Interface mutations in a minibinder against ribosomal protein uS19

The target was small ribosomal subunit protein uS19 from Candidatus Vidania fulgoroideae, or possibly one domain of it.

Target sequence: MKFCDFKLLKKINNYYEGKIKFIKTWSRSSTILPKFVGLTIFVHNGKKHIPVYVSENMIGYKIGEFSHTKISPKHKK

Starting binder, a helical design of 81 residues: SMEEILREIKRILRRMKRLVKLLEDEPVYRNAYEKMKELVRMYEKERDEEMLRSIRRASRDLLRDIEKAVERKKEEEEENQ

Backbone model:
Amino acid sequence: MKFCDFKLLKKINNYYEGKIKFIKTWSRSSTILPKFVGLTIFVHNGKKHIPVYVSENMIGYKIGEFSHTKISPKHKK
Amino acid sequence: SMEEILREIKRILRRMKRLVKLLEDEPVYRNAYEKMKELVRMYEKERDEEMLRSIRRASRDLLRDIEKAVERKKEEEEENQ
């Protein structure tokens, strides 16, 4: 079962409705869904929120995989 | 080296600006380009290195998506001939 935080989904809807200007989330384990594509989401990297542009090829991965720290850790799927 | 990163991002943004004009029927690319410009303005106020490096990665990925979309559009036009 793929997980996506309901609070993140709500923030994305609020963004499309114009209620918020930026999407911030702490939910690094949320799965990237098609409706995320083209958005920039601020994702916490353990220290602070980092902007992550969502591309189509990122669908199905956990969004936290793209919120890297300053030290370039080895990337795994 | 933050100044070098910012120069790269601005170069990427200039190329995006030109290419997005070729994709006017797909507003997702223009909207993402405008958001990227907004992120750069935020960096210029906050001067956060991690933010700048993330903007660079994001701009590289967006440019790649825009370039692919332009290529798909050119292929569609060739097939219609």
């Amino acid at each position: 079962m793929k997980f996506c935080d309901f609070k993140l989904l709500k923030k994305i809807n609020n963004y499309y409705e114009g209620k918020i200007k930026f999407i911030k989330t702490w939910s690094r384990s949320s799965t990237i869904l098609p409706k995320f594509v083209g958005l920039t989401i601020f994702v916490h990297n353990g220290k602070k929120h980092i902007p992550v542009y969502v591309s189509e090829n990122m669908i199905g991965y956990k969004i936290g995989e793209f919120s890297h720290t300053k030290i370039s850790p080895k990337h795994k799927k | 080296s933050m100044e070098e990163i910012l120069r790269e991002i601005k170069r990427i943004l200039r190329r995006m600006k030109r290419l997005v004009k070729l994709l006017e029927d797909e507003p997702v690319y223009r909207n993402a380009y405008e958001k990227m410009k907004e992120l750069v303005r935020m960096y210029e106020k906050e001067r956060d290195e991690e933010m700048l490096r993330s903007i660079r990665r994001a701009s590289r990925d967006l440019l790649r998506d825009i370039e692919k979309a332009v290529e798909r559009k050119k292929e569609e036009e060739e097939e219609n001939q």

The site comprised target strand residues, including T40, F42, P51 and Y53, and neighbouring loops bearing F22, K48, S55 and H68. The binder faced it with helices 2 and 3. Each step mutated the best design so far, called the template, and was judged against it. All structures and outcomes were computational predictions assessed at the interface, and none was measured.

1. E50D + A58D, both in helix 3, was predicted to impair binding. Binder E50 had formed a salt bridge with target K48 and a hydrogen bond to the backbone of target K70, whereas the shorter aspartate held neither. D58 gained a hydrogen bond to the backbone of target Y53, and several other contacts shifted. Lost reach at position 50 was a plausible cause, although the new charge at 58 could also have contributed. The template was unchanged.

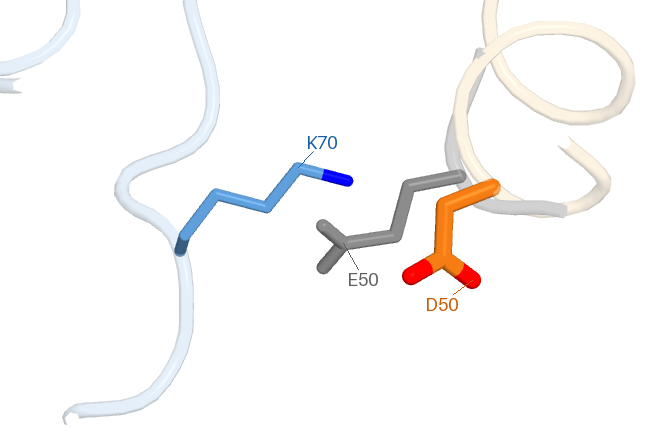
E50D near target K70, with the old binder overlaid on the new pose (old side chain gray, new orange, target residues blue). Only one of the repeated predictions is pictured each time, with dashes for its possible hydrogen bonds; a bond that most other predictions lack is treated as absent in the text.

2. S54A + K74R, also in helix 3, was predicted to be advantageous and became the template. Position 54 rested against target P51 before and after, while position 74 made no lasting contact in either form. The contacts did not explain the gain, though alanine may have suited both the helix and the nonpolar proline ring better than serine.

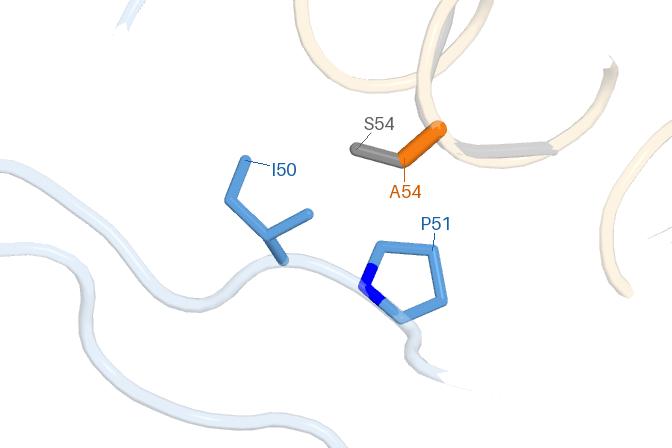
S54A beside target I50 and P51.

3. A32E + R57F + D65P was predicted to be severely damaging and was discarded. The variant could not be placed reliably on the target. A32 in helix 2 had only grazed target G38 and Y53, but in helix 3, R57 had hydrogen-bonded to target H68, and D65 to target Y53 and S55. Neither replacement in helix 3 could supply those bonds, and proline may also have distorted the helix.

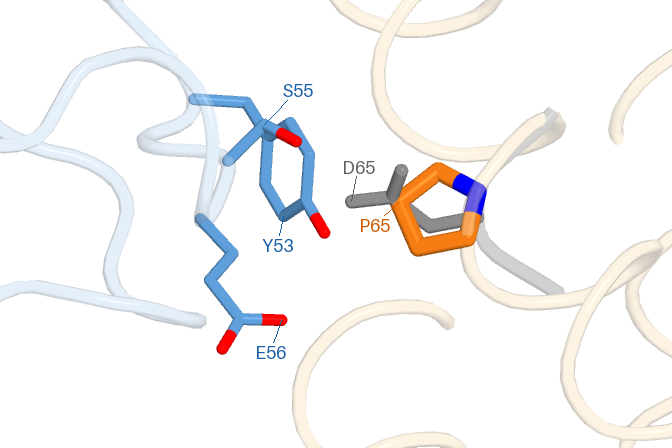
D65P near target Y53, S55 and E56, with the variant overlaid on the earlier pose.

4. E50D + A58V + D61P, all in helix 3, was predicted to impair binding greatly and was dropped. No dependable bound arrangement emerged. E50 had engaged target K48 and K70, while A58 had brushed target Y53 and D61 had lain against it. A shortened acid, a β-branched valine and a helix-breaking proline were all possible causes.

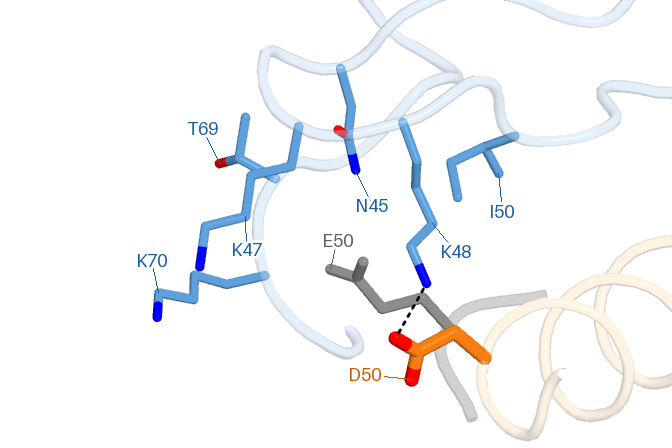
E50D among target N45, K47, K48 and K70.

5. R57L + D61S was predicted to be damaging, so the template stood. Leucine gave up the arginine's hydrogen bond to target H68 and scarcely reached that residue, whereas serine, one helical turn along, still touched target Y53. This pointed to position 57, although the two mutations were not separated.

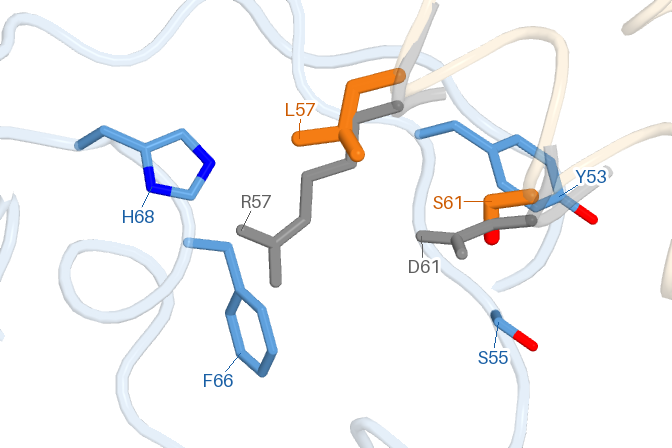
R57L and D61S with target Y53, S55, F66 and H68.

6. For M51V + A54R + D61R in helix 3, the prediction was severely impaired binding, and none was kept. The binder's placement became uncertain. M51 had skimmed target F42, A54 had sat against target P51, and D61 against target Y53. Arginine may have been too large for the alanine's space, and added positive charge may have suited this lysine-rich target poorly.

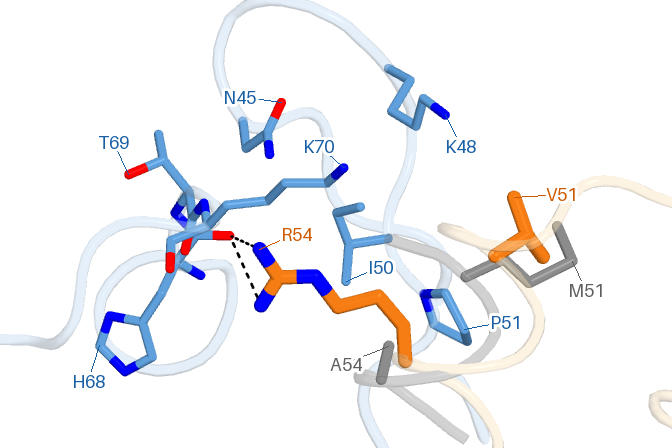
A54R and M51V near target K48, I50, P51 and H68.

7. A58N, in helix 3, was predicted to improve binding and was carried forward. Alanine had made only glancing contact with target Y53. Asparagine hydrogen-bonded to the backbone of target P51 and Y53 and fitted against target V52 and Y53, while binder K35 gained contact with target T40. An amide can both donate and accept hydrogen bonds, which probably matched it to the exposed backbone of this strand.

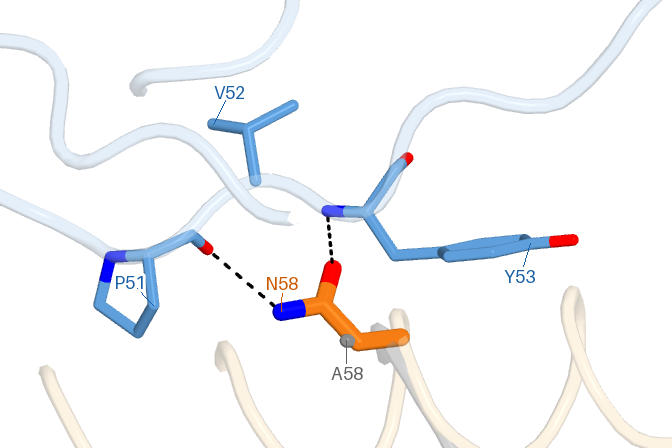
A58N alongside target P51, V52 and Y53.

8. K35M + M51F + D61I was predicted to be advantageous, and all three entered the template. In helix 2, M35 exchanged the lysine's hydrogen bond to the target K21 backbone for contact with target F22, while still touching target T40. In helix 3, F51 lay against target F42 and P51, where methionine had made no stable contact, and I61 reached target M58 as well as Y53. Binder E50 ceased to rest on target K70. Broader hydrophobic coverage probably explained the gain, but no single mutation could be credited.

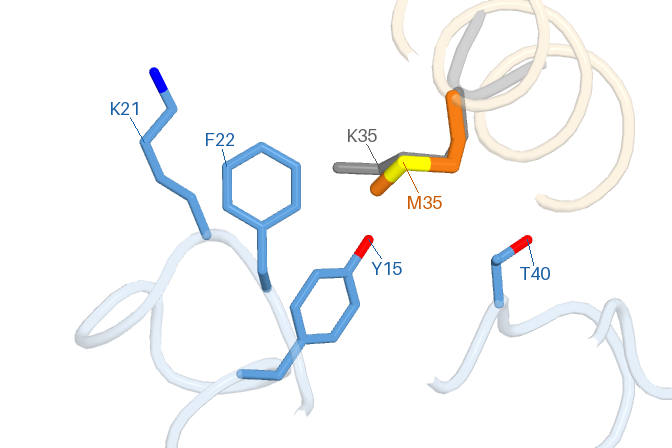
K35M with target Y15, K21, F22 and T40.

9. L39F, in helix 2, was predicted to impair binding and was set aside. Phenylalanine retained the leucine's contacts with target F42 and P51 and added target F22 and T40. However, binder M35, M42 and D48 lost their packing against target T40, F42 and K48, respectively. The larger ring appeared to gain its contacts at the expense of other residues.

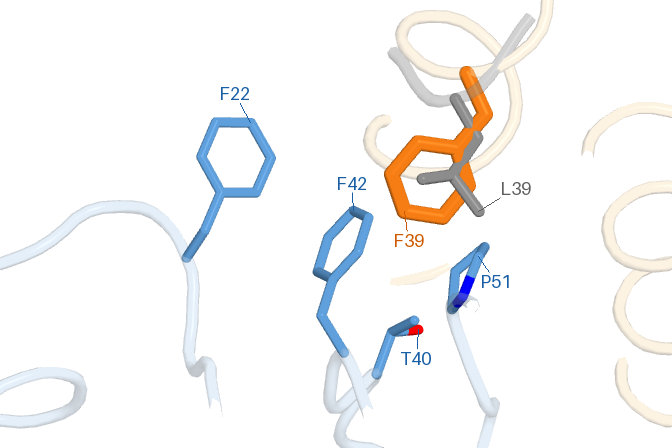
L39F amid target F22, T40, F42 and P51.

10. A32K, earlier in helix 2, was predicted to be damaging and was not retained. Alanine had by now settled against target Y53, whereas lysine met target G38. Binder V28 lost that glycine, I61 lost target M58, and E50 lost its salt bridge to target K48. The long side chain may have nudged the binder out of position.

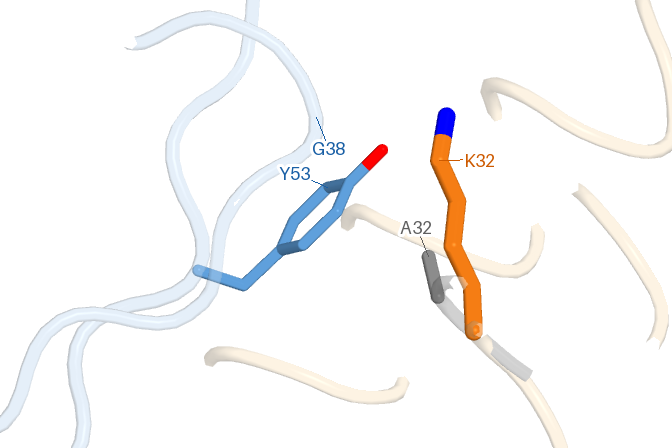
A32K beside target G38 and Y53.

11. L39N was predicted to be tolerated, with little change, and the template kept its leucine. Asparagine only brushed target T40, F42 and P51, and binder I61 lost touch with target M58. Together with step 9, this suggested that excess bulk at position 39 mattered more than loss of hydrophobic packing.

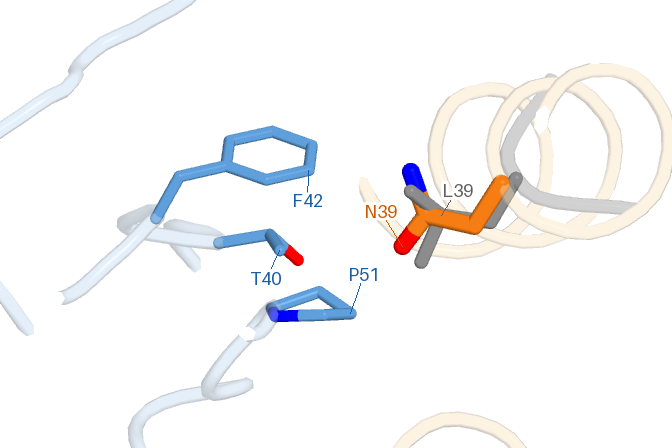
L39N facing target T40, F42 and P51.

12. I61V, in helix 3, was predicted to be neutral, leaving the template as it was. The shorter valine still covered target Y53 but no longer reached target M58, implying that the methionine contact contributed little.

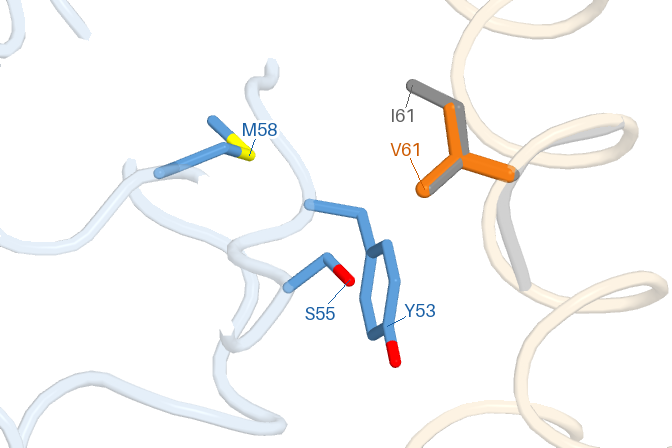
I61V near target Y53, S55 and M58.

13. The adjacent mutation L62K was predicted to impair binding severely and was rejected. Lysine stayed against target Y53 and added a hydrogen bond to target T40, while binder A32 and I61 parted from target Y53 and M58, respectively. The new bond probably could not repay the cost of partly burying a charge where leucine had been.

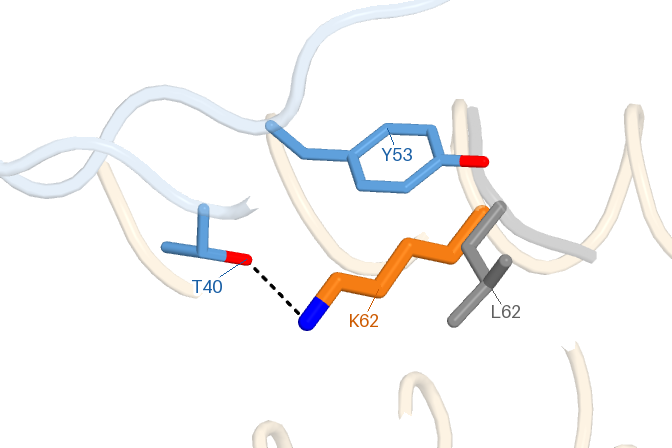
L62K with target T40 and Y53.

14. M35K + F51M + N58L was predicted to be highly damaging and was not adopted. The first two mutations restored starting residues, giving up contact with target F22 and F42, respectively. L58 touched target P51 and Y53, but its side chain could not hydrogen-bond to their backbone. Features gained in steps 7 and 8 thus vanished together, and their shares of the loss were unresolved.

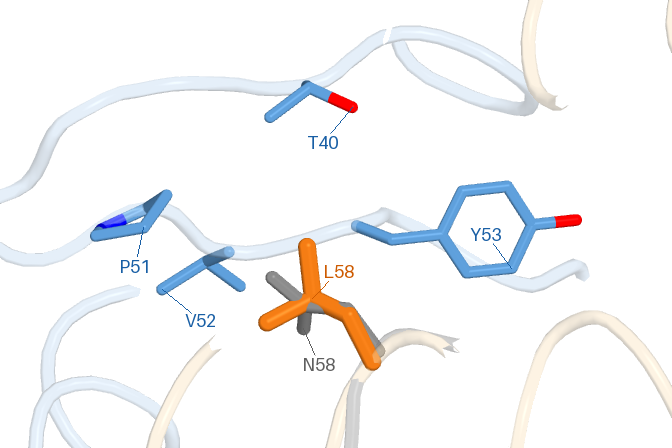
N58L alongside target T40, P51, V52 and Y53.

15. V28A, in helix 2, was predicted to be tolerated without clear benefit, so valine remained. Alanine lost the contact with target G38, which therefore appeared dispensable.

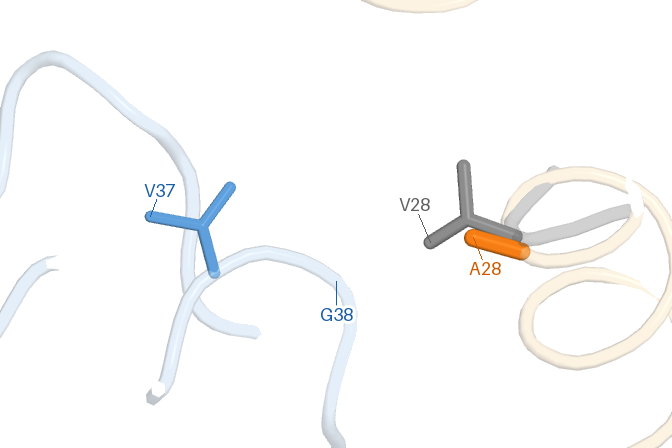
V28A near target V37 and G38.

16. D48E + F51Y + R57Y was predicted to impair binding, and the template was retained. In the loop before helix 3, binder E48 preserved the salt bridge to target K48 but no longer packed against it. Y51 kept target P51 but left target F42 for K48 and I50, and binder M42 also lost target F42. Y57 made no persistent contact, whereas arginine in this template had hydrogen-bonded to the target F66 backbone. Uncovering target F42 and losing that bond were both plausible causes.

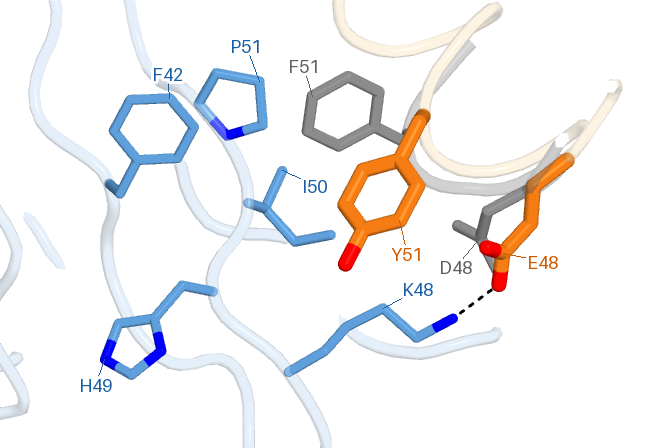
F51Y and D48E with target F42, K48, I50 and P51.

The best design was the template established in step 8, carrying K35M + M51F + S54A + A58N + D61I + K74R. It was predicted to bind far better than the starting design, and its interface was modelled with confidence.

Final sequence: SMEEILREIKRILRRMKRLVKLLEDEPVYRNAYEMMKELVRMYEKERDEEFLRAIRRNSRILLRDIEKAVERKREEEEENQ

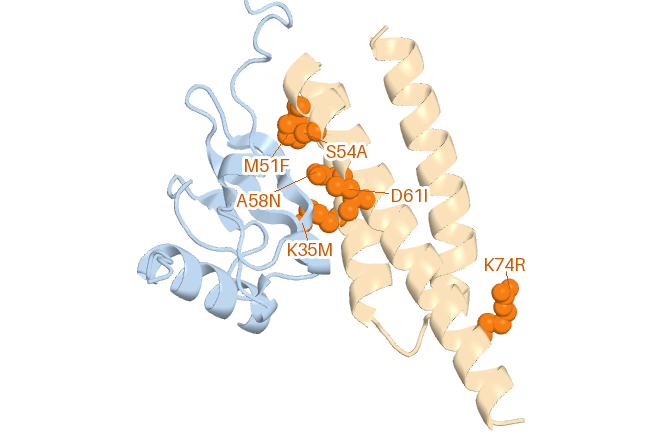
The final complex, with the target pale blue, the binder pale orange and side chains differing from the start as orange spheres.

Overall, the predictions favored a hydrophobic binder face supported by specific polar contacts. Binder M35, L39, M42 and F51 covered the target patch formed by F22, F42 and P51, while binder A32, I61 and L62 surrounded target Y53. The clearest single gain came from asparagine at binder position 58, whose amide bonded to the target strand's backbone. The favored design also kept a small residue at 54, acids at 48 and 50 facing target lysines, arginine at 57, and aspartate at 65 bonding to target Y53 and S55, although these positions were changed only in combinations.

Smaller side chains were tolerated at binder positions 28, 39 and 61. The predictions disfavored lysine at 32 and especially at 62, and an aromatic ring at 39. With less certainty about the individual causes, they also argued against shortening E50, replacing R57, or placing proline in helix 3.